# Side-chain changes in an antibody against a Sel1 repeat protein

The target is a Sel1 repeat family protein from Bradyrhizobium rifense, possibly just one domain of it. The site is mostly helical, with a hydrophobic patch bordered by arginines and glutamates.

Target sequence: MNNLGLLYMRGRCVERDYAAARRLFEQGAALNDDTALNSLGSMYNEAQGVPRNTRLARELFERSAALGYALAQQNLRDMRP

Starting antibody Fv: VH: EVQLVESGGGLVKPGGSLKLSCTASGFTFSSYGMSWVRQTPEKRLEWVAFISHDGRWKYYPDTVKGRFTISRDNAENTLYLQMSSLKSEDTAIYYCARSEYFAFDYWGLGTTLTVSS VL: DIQMTQSPSSLSASLGGRVTITCKASQDVFIFFAWYQHKPGKGPRLLIHYISNLQPGIPSRFSGSGSGRDYSFSISNLEPEDVATYYCLQSVDDDSFGAGTKLELK

Predicted starting complex, target first:
Amino acid sequence: MNNLGLLYMRGRCVERDYAAARRLFEQGAALNDDTALNSLGSMYNEAQGVPRNTRLARELFERSAALGYALAQQNLRDMRP
Amino acid sequence: EVQLVESGGGLVKPGGSLKLSCTASGFTFSSYGMSWVRQTPEKRLEWVAFISHDGRWKYYPDTVKGRFTISRDNAENTLYLQMSSLKSEDTAIYYCARSEYFAFDYWGLGTTLTVSS
Amino acid sequence: DIQMTQSPSSLSASLGGRVTITCKASQDVFIFFAWYQHKPGKGPRLLIHYISNLQPGIPSRFSGSGSGRDYSFSISNLEPEDVATYYCLQSVDDDSFGAGTKLELK
């Protein structure tokens, strides 16, 4: 799920499709996949195929970090209140 | 058993102030974001405030922004809501709620605030 | 602001029956959608998160579905303890609830 979503985000071997990436990350997030939660958080934080929503991004990163994902912990530290 | 116990509700005149408290037990309080949610006399549920687990992030809807302040004391397992410039529209049962799953997974029984002349 | 239009506002159904409640959001809310049960004198109870995921201890006769802006909640095999008011919640932006549906048994 997450690796295919990342391919859609970068446009490698397929046309860039933020909607497809978002749907894949949503499927992973609903299964509590820490990398999918973080990837979905990054989409909202950077307005990739969705309106910018830093509050939702923070909550997605918090959930991912609580599952032990180190990149999400870093993303949270980089965010400003 | 997760328990959330609100206190501090009462009768206040318009323009007045009141501070609500919520004592948490049965879980690691400092690991969870917390919210206040109120039920109006019309039986509508309205989110009122959120605070992150470490207190870094606080959010409010426009209806209370500038008048309400959420805070927490993780050493005392206590959540607070400081309310000022109270209006009749603030009359409600106020619930302390734990944030999880992009929702509120545990709630207290509520404490009633009445704002009346 | 995301408006949640919940319908119906009230309904009456027979013991053992089935009911369906709907919520329509003014914007896409994706998976950030939940259902609550609320009985007088108690705090609300989270039934379903992420559209369709039952909370621990919630019977399988409760179900949720939907996507985008259109969401449904159903109770089958109605029991007396199901008499309550039910609310939907979105959490994409400033959390907001539907107006509630009061369920009564005939």

Numbering is sequential along each chain. All structures and binding effects here come from computation, not from experiments. Each variant is built on, and compared with, the best design so far, called the baseline.

## Heavy-chain Y101F, light-chain Y50D + S91L

Heavy-chain Tyr101 packs against target Arg63, light-chain Tyr50 rests on Ala30, and light-chain Ser91 grazes Leu56. The variant is predicted to bind much worse, with no reliable pose. Replacing a ring with a short carboxylate may remove useful packing, though the other changes could also be responsible.

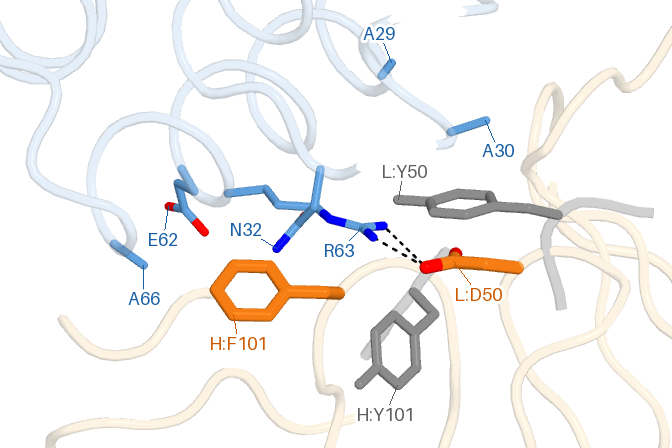
Heavy-chain Y101F and light-chain Y50D near target Ala30 and Arg63, with old side chains gray, new ones orange and target residues blue. Only one of the repeated predictions is pictured each time, with dashes for its possible hydrogen bonds; a bond that most other predictions lack is treated as absent in the text.

## Heavy-chain F102I, light-chain F30L

Heavy-chain Phe102 lies against target Leu56, Glu59 and Leu60, and light-chain Phe30 against Arg22 and Glu26. Changing both is predicted to be very damaging. The model finds no convincing placement, suggesting that hydrophobicity alone cannot replace at least one of these rings.

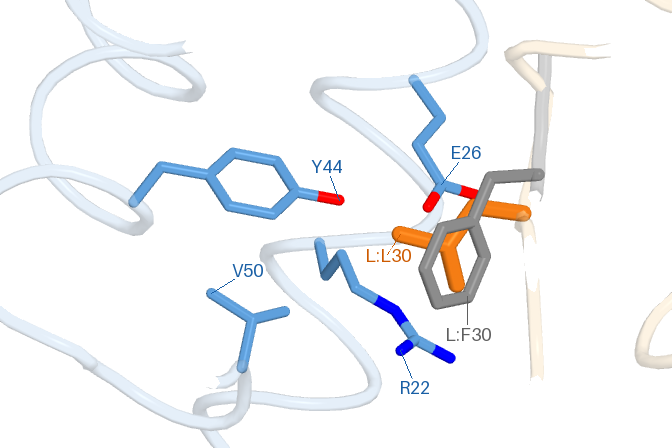
Light-chain F30L with target Arg22, Glu26, Tyr44 and Val50.

## Heavy-chain R56S, light-chain F30Y + D93N

Heavy-chain Arg56 hydrogen-bonds to the backbone of target Met79. Light-chain Phe30 covers Arg22 and Glu26, while Asp93 in the same chain brushes Arg55. This variant is predicted to bind far more tightly and becomes the baseline.

Tyr30 now packs against target Arg22, Tyr44 and Val50, Asn93 still brushes Arg55, and Ser56 makes no lasting contact. Heavy-chain Phe50 leaves target Arg58, and heavy-chain Trp57 leaves Met79 and Arg80. Tyrosine may fit better, or dropping an arginine may ease repulsion from this arginine-rich surface, but neither effect is isolated.

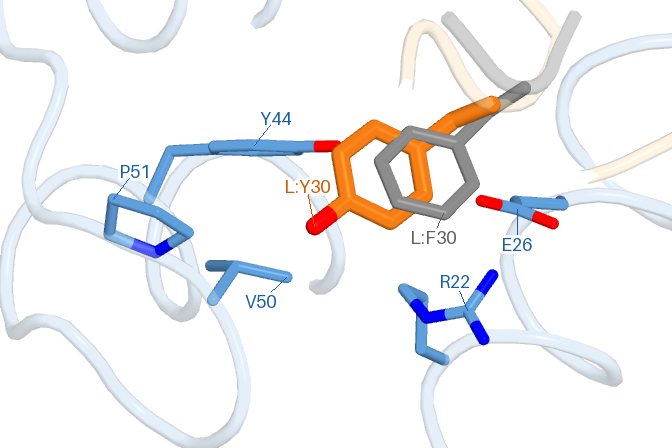
Light-chain F30Y with target Arg22, Glu26, Tyr44 and Val50.

## Light-chain F32V + N93V + D94L

Light-chain Phe32 covers target Tyr44, Leu56 and Leu60. Its neighbors Asn93 and Asp94 face target Arg55, the first touching lightly and the second forming a salt bridge. By the model, the variant is much less likely to bind. Its pose is uncertain, plausibly because valine underfills the hydrophobic patch and leucine cannot pair with arginine's charge.

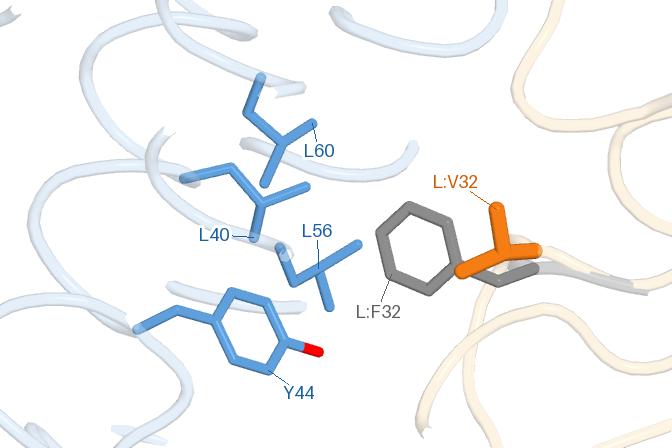
Light-chain F32V laid onto the baseline pose, with target Leu40, Tyr44, Leu56 and Leu60.

## Heavy-chain Y59F, light-chain D94G

Heavy-chain Tyr59 packs against target Arg55 and hydrogen-bonds to Arg58, while light-chain Asp94 pairs with Arg55. Predicted binding is much weaker. Phe59 keeps the packing but loses the hydrogen bond, and Gly94 hardly reaches Arg55. The lost polar interactions probably explain the drop.

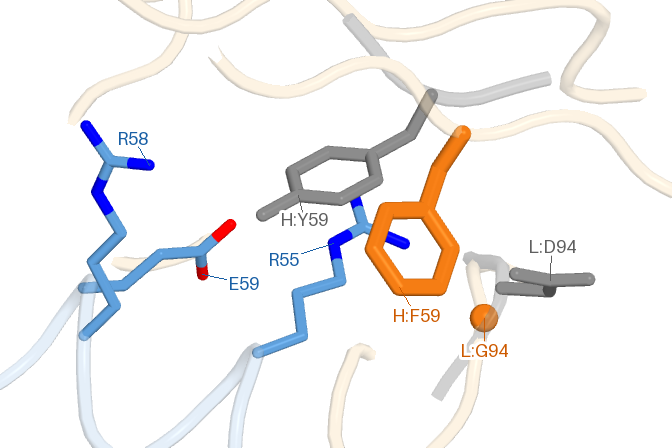
Heavy-chain Y59F and light-chain D94G with target Arg55, Arg58 and Glu59.

## Heavy-chain F102V, light-chain D94G

Heavy-chain Phe102 contacts target Leu56, Glu59 and Leu60, and light-chain Asp94 holds Arg55. The pair is predicted to be strongly damaging. Val102 only skims Leu56 and Glu59, the salt bridge disappears, and light-chain Tyr30 loses target Val50. Heavy-chain Tyr101 gains packing on Arg63, apparently too little to compensate.

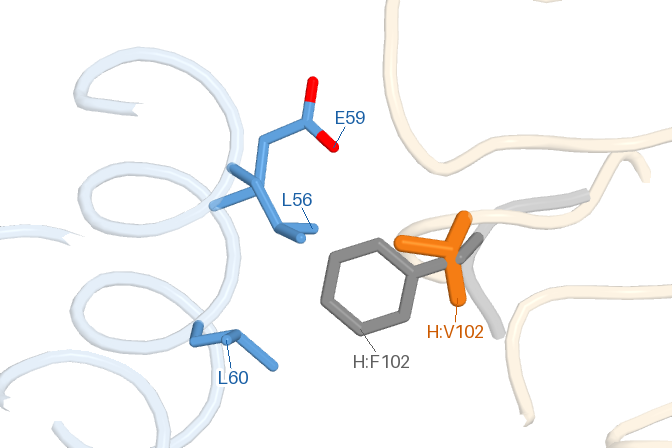
Heavy-chain F102V with target Leu56, Glu59 and Leu60.

## Heavy-chain W57Y, light-chain Y30F + I31S

Heavy-chain Trp57 leans on target Arg58. Light-chain Tyr30 touches Arg22, Tyr44 and Val50, and the adjacent Ile31 touches Glu26. The model expects far worse binding and settles on no pose. Every side chain shrinks, so reduced packing is a plausible cause.

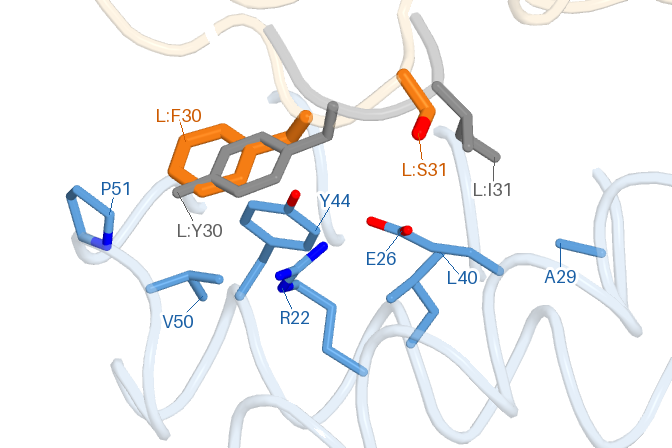
Light-chain Y30F + I31S laid onto the baseline pose, with target Arg22, Glu26, Tyr44 and Val50.

## Heavy-chain W57F + Y101N

Heavy-chain Trp57 packs against target Arg58, while Tyr101 has only a glancing contact with Arg63. These changes are predicted to be tolerated, with about the same binding, and the baseline stays. Phe57 packs against Arg58 and Pro81, and Asn101 hydrogen-bonds to Arg63. Both positions seem to have some latitude, although a gain could be masking a loss.

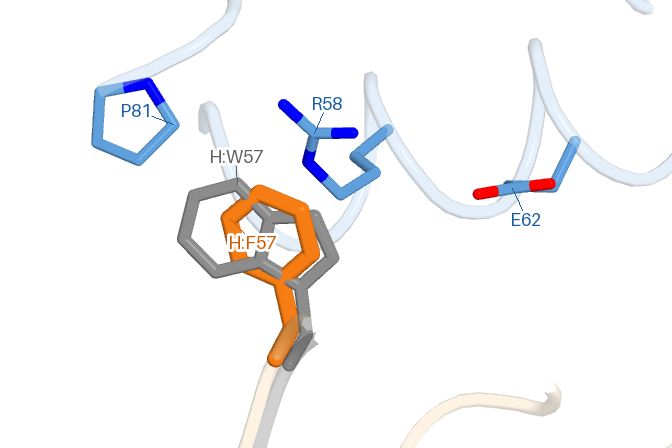
Heavy-chain W57F with target Arg58, Glu62 and Pro81.

## Heavy-chain W57F + E100R, light-chain Y30F

Heavy-chain Trp57 contacts target Arg58, and heavy-chain Glu100 forms a salt bridge with Arg63. Light-chain Tyr30 meets Arg22, Tyr44 and Val50. This combination is predicted to bind much more weakly, without a dependable pose. Since W57F was tolerated in another pairing, the charge reversal opposite Arg63 is a stronger suspect.

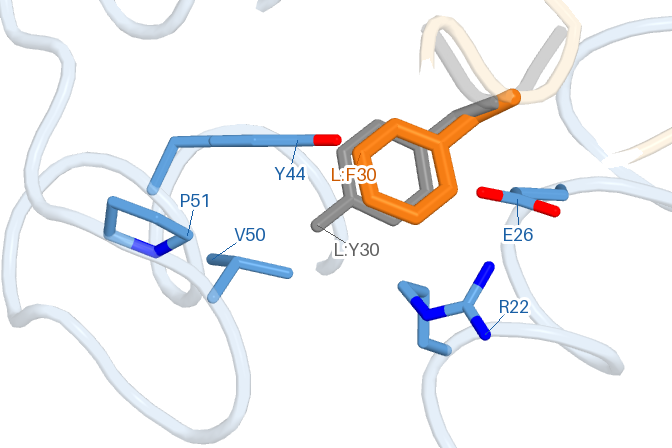
Light-chain Y30F with target Arg22, Glu26, Tyr44 and Val50.

## Light-chain Y50R + D94G

Light-chain Tyr50 covers target Ala30, and Asp94 pairs with Arg55. Binding becomes far less likely, by the model, and no clear pose emerges. Adding a positive charge while removing a negative one probably suits this basic site poorly.

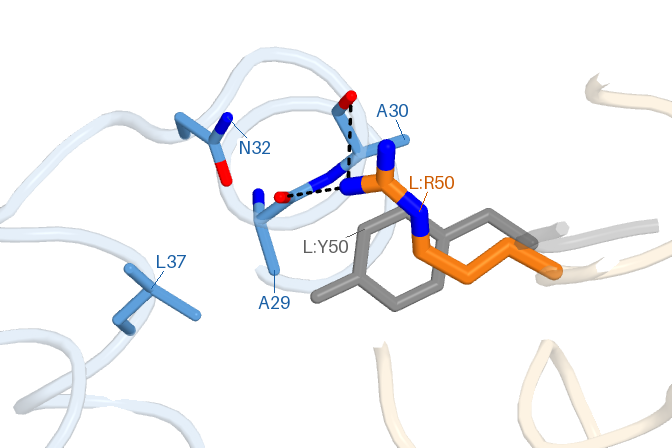
Light-chain Y50R with target Ala29, Ala30, Asn32 and Leu37.

## Heavy-chain E100Q, light-chain Y30V + D94I

Heavy-chain Glu100 and light-chain Asp94 form salt bridges with target Arg63 and Arg55, respectively. Light-chain Tyr30 lies against Arg22, Tyr44 and Val50. The prediction is for much worse binding. There is no trustworthy pose to inspect, but losing both acids and a ring would be expected to cost both charge pairing and packing.

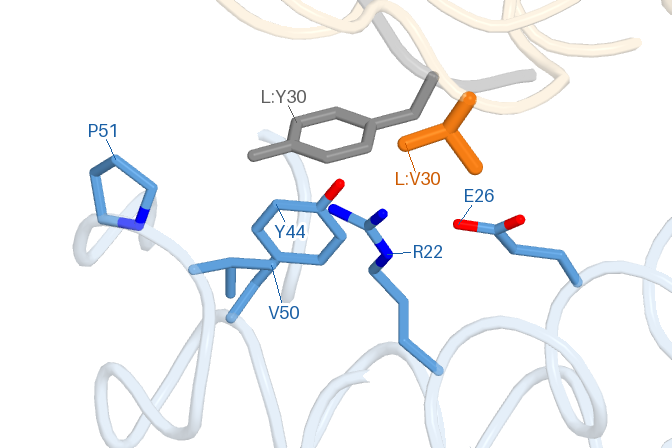
Light-chain Y30V with target Arg22, Glu26, Tyr44 and Val50.

## Light-chain Y30F + I51T

Light-chain Tyr30 packs against target Arg22, Tyr44 and Val50, whereas Ile51 has no persistent target contact. The variant is predicted to bind worse. Phe30 keeps the same partners and Thr51 stays off the target, so the contacts do not explain it. The hydroxyl may matter, or Ile51 may support the loop's shape.

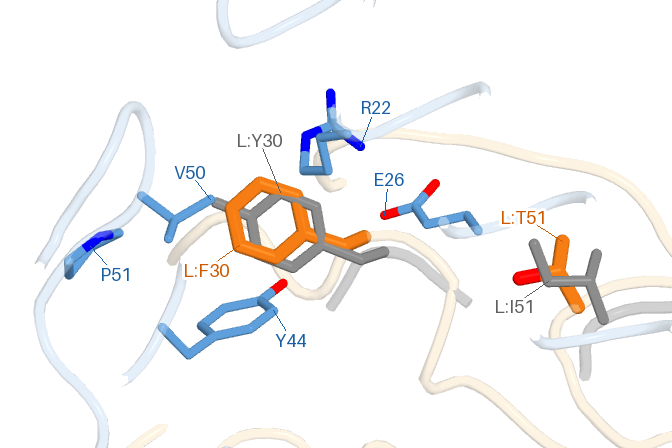
Light-chain Y30F + I51T, shown with target Arg22, Glu26, Tyr44 and Val50.

## Heavy-chain W57F + E100R, light-chain I31T

Heavy-chain Trp57 and Glu100 engage target Arg58 and Arg63, respectively, and light-chain Ile31 rests on Glu26. Predicted binding falls sharply, and the pose is unresolved. This happens with light-chain Tyr30 intact, adding to the suspicion that Arg100 repels target Arg63.

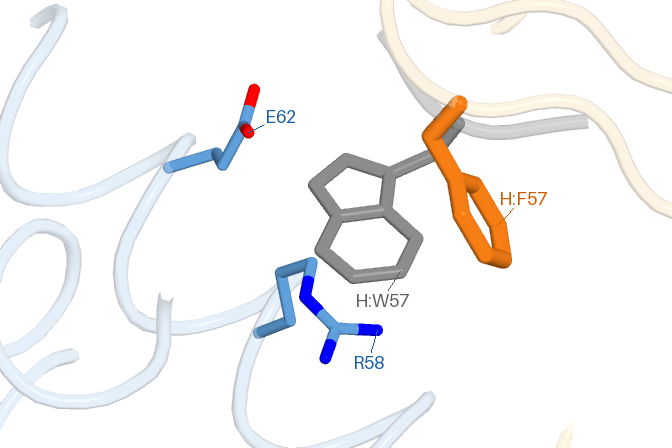
Heavy-chain W57F laid onto the baseline pose, with target Arg58 and Glu62.

## Light-chain F32W + N53I

Light-chain Phe32 sits on target Tyr44, Leu56 and Leu60, and light-chain Asn53 hydrogen-bonds to the backbone of Ala30. The pair is predicted to be advantageous and becomes the baseline.

Trp32 keeps the old contacts, reaches target Leu40 and hydrogen-bonds to Tyr44. Ile53 gives up its hydrogen bond and just grazes Ala30. The larger indole, with its NH donor, is the likelier source of the gain, though it is not tested alone.

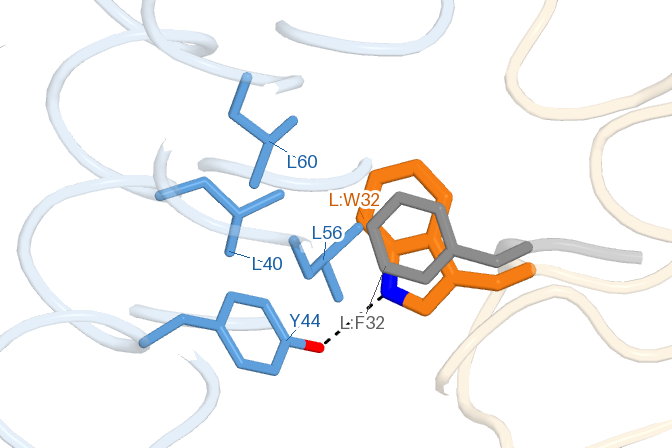
Light-chain F32W with target Leu40, Tyr44, Leu56 and Leu60.

## Heavy-chain W57K, light-chain Y30F + I31S

In this baseline, heavy-chain Trp57 touches target Arg58 and Arg80, light-chain Tyr30 touches Arg22 and Val50, and light-chain Ile31 touches Glu26. The variant is predicted to bind far worse, with no well-defined pose. Lysine beside arginines looks unfavorable, but the same light-chain changes also accompanied an earlier large drop.

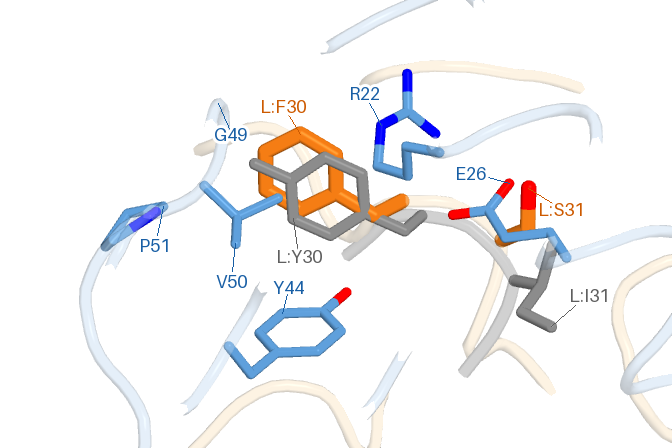
Light-chain Y30F + I31S laid onto the baseline pose, with target Arg22, Glu26, Tyr44 and Val50.

## Light-chain I31L + Y50R

Light-chain Ile31 contacts target Glu26, and Tyr50 contacts Ala30. Much weaker binding is predicted. Leu31 still packs against Glu26, and Arg50 hydrogen-bonds to target Asn32 and the Ala29 backbone. However, the packing on Ala30 is gone, and light-chain Trp32 no longer packs against target Tyr44. The new bonds apparently do not make up for those losses.

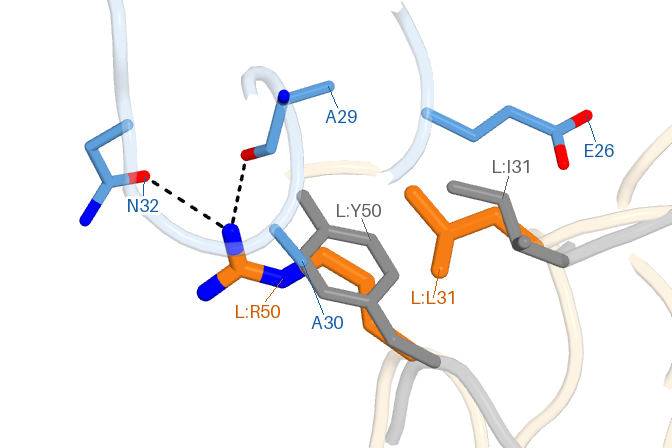
Light-chain I31L + Y50R with target Glu26, Ala29, Ala30 and Asn32.

## What this target wants from a binder

The best design carries heavy-chain R56S and light-chain F30Y + F32W + N53I + D93N. It is predicted to bind far better than the start, with a confidently modelled interface.

Final sequence: VH: EVQLVESGGGLVKPGGSLKLSCTASGFTFSSYGMSWVRQTPEKRLEWVAFISHDGSWKYYPDTVKGRFTISRDNAENTLYLQMSSLKSEDTAIYYCARSEYFAFDYWGLGTTLTVSS VL: DIQMTQSPSSLSASLGGRVTITCKASQDVYIWFAWYQHKPGKGPRLLIHYISILQPGIPSRFSGSGSGRDYSFSISNLEPEDVATYYCLQSVNDDSFGAGTKLELK

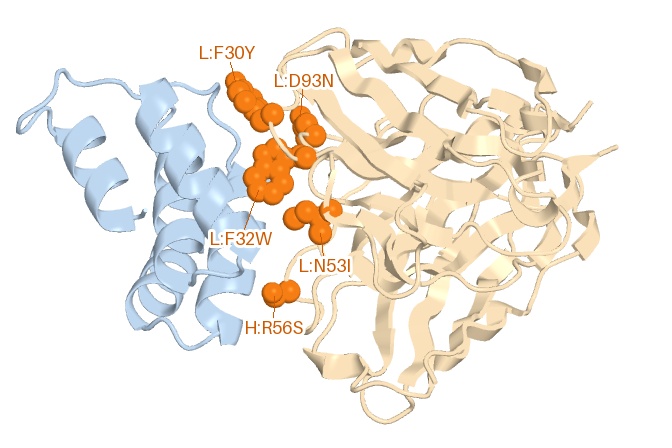
The final complex, with the target pale blue, the binder pale orange and side chains that differ from the start as orange spheres.

The predictions favor large aromatics over the hydrophobic patch: light-chain Trp32 on target Leu40, Tyr44, Leu56 and Leu60, and heavy-chain Phe102 on Leu56, Glu59 and Leu60. Around these, they favor light-chain Tyr30 against target Arg22 and Val50, light-chain Ile31 against Glu26, and light-chain Tyr50 against Ala30.

At the target's arginines, they favor acids, with heavy-chain Glu100 opposite Arg63 and light-chain Asp94 opposite Arg55. Heavy-chain Tyr59 adds packing on Arg55 and a hydrogen bond to Arg58, where tryptophan or phenylalanine at heavy-chain position 57 also fits. The backbone of light-chain Val92 hydrogen-bonds to target Asn53.

The models argue against swapping the central rings for aliphatic side chains, removing either acid, or adding positive charge near the arginines. Because every variant combines changes, these preferences are inferred from patterns across the variants.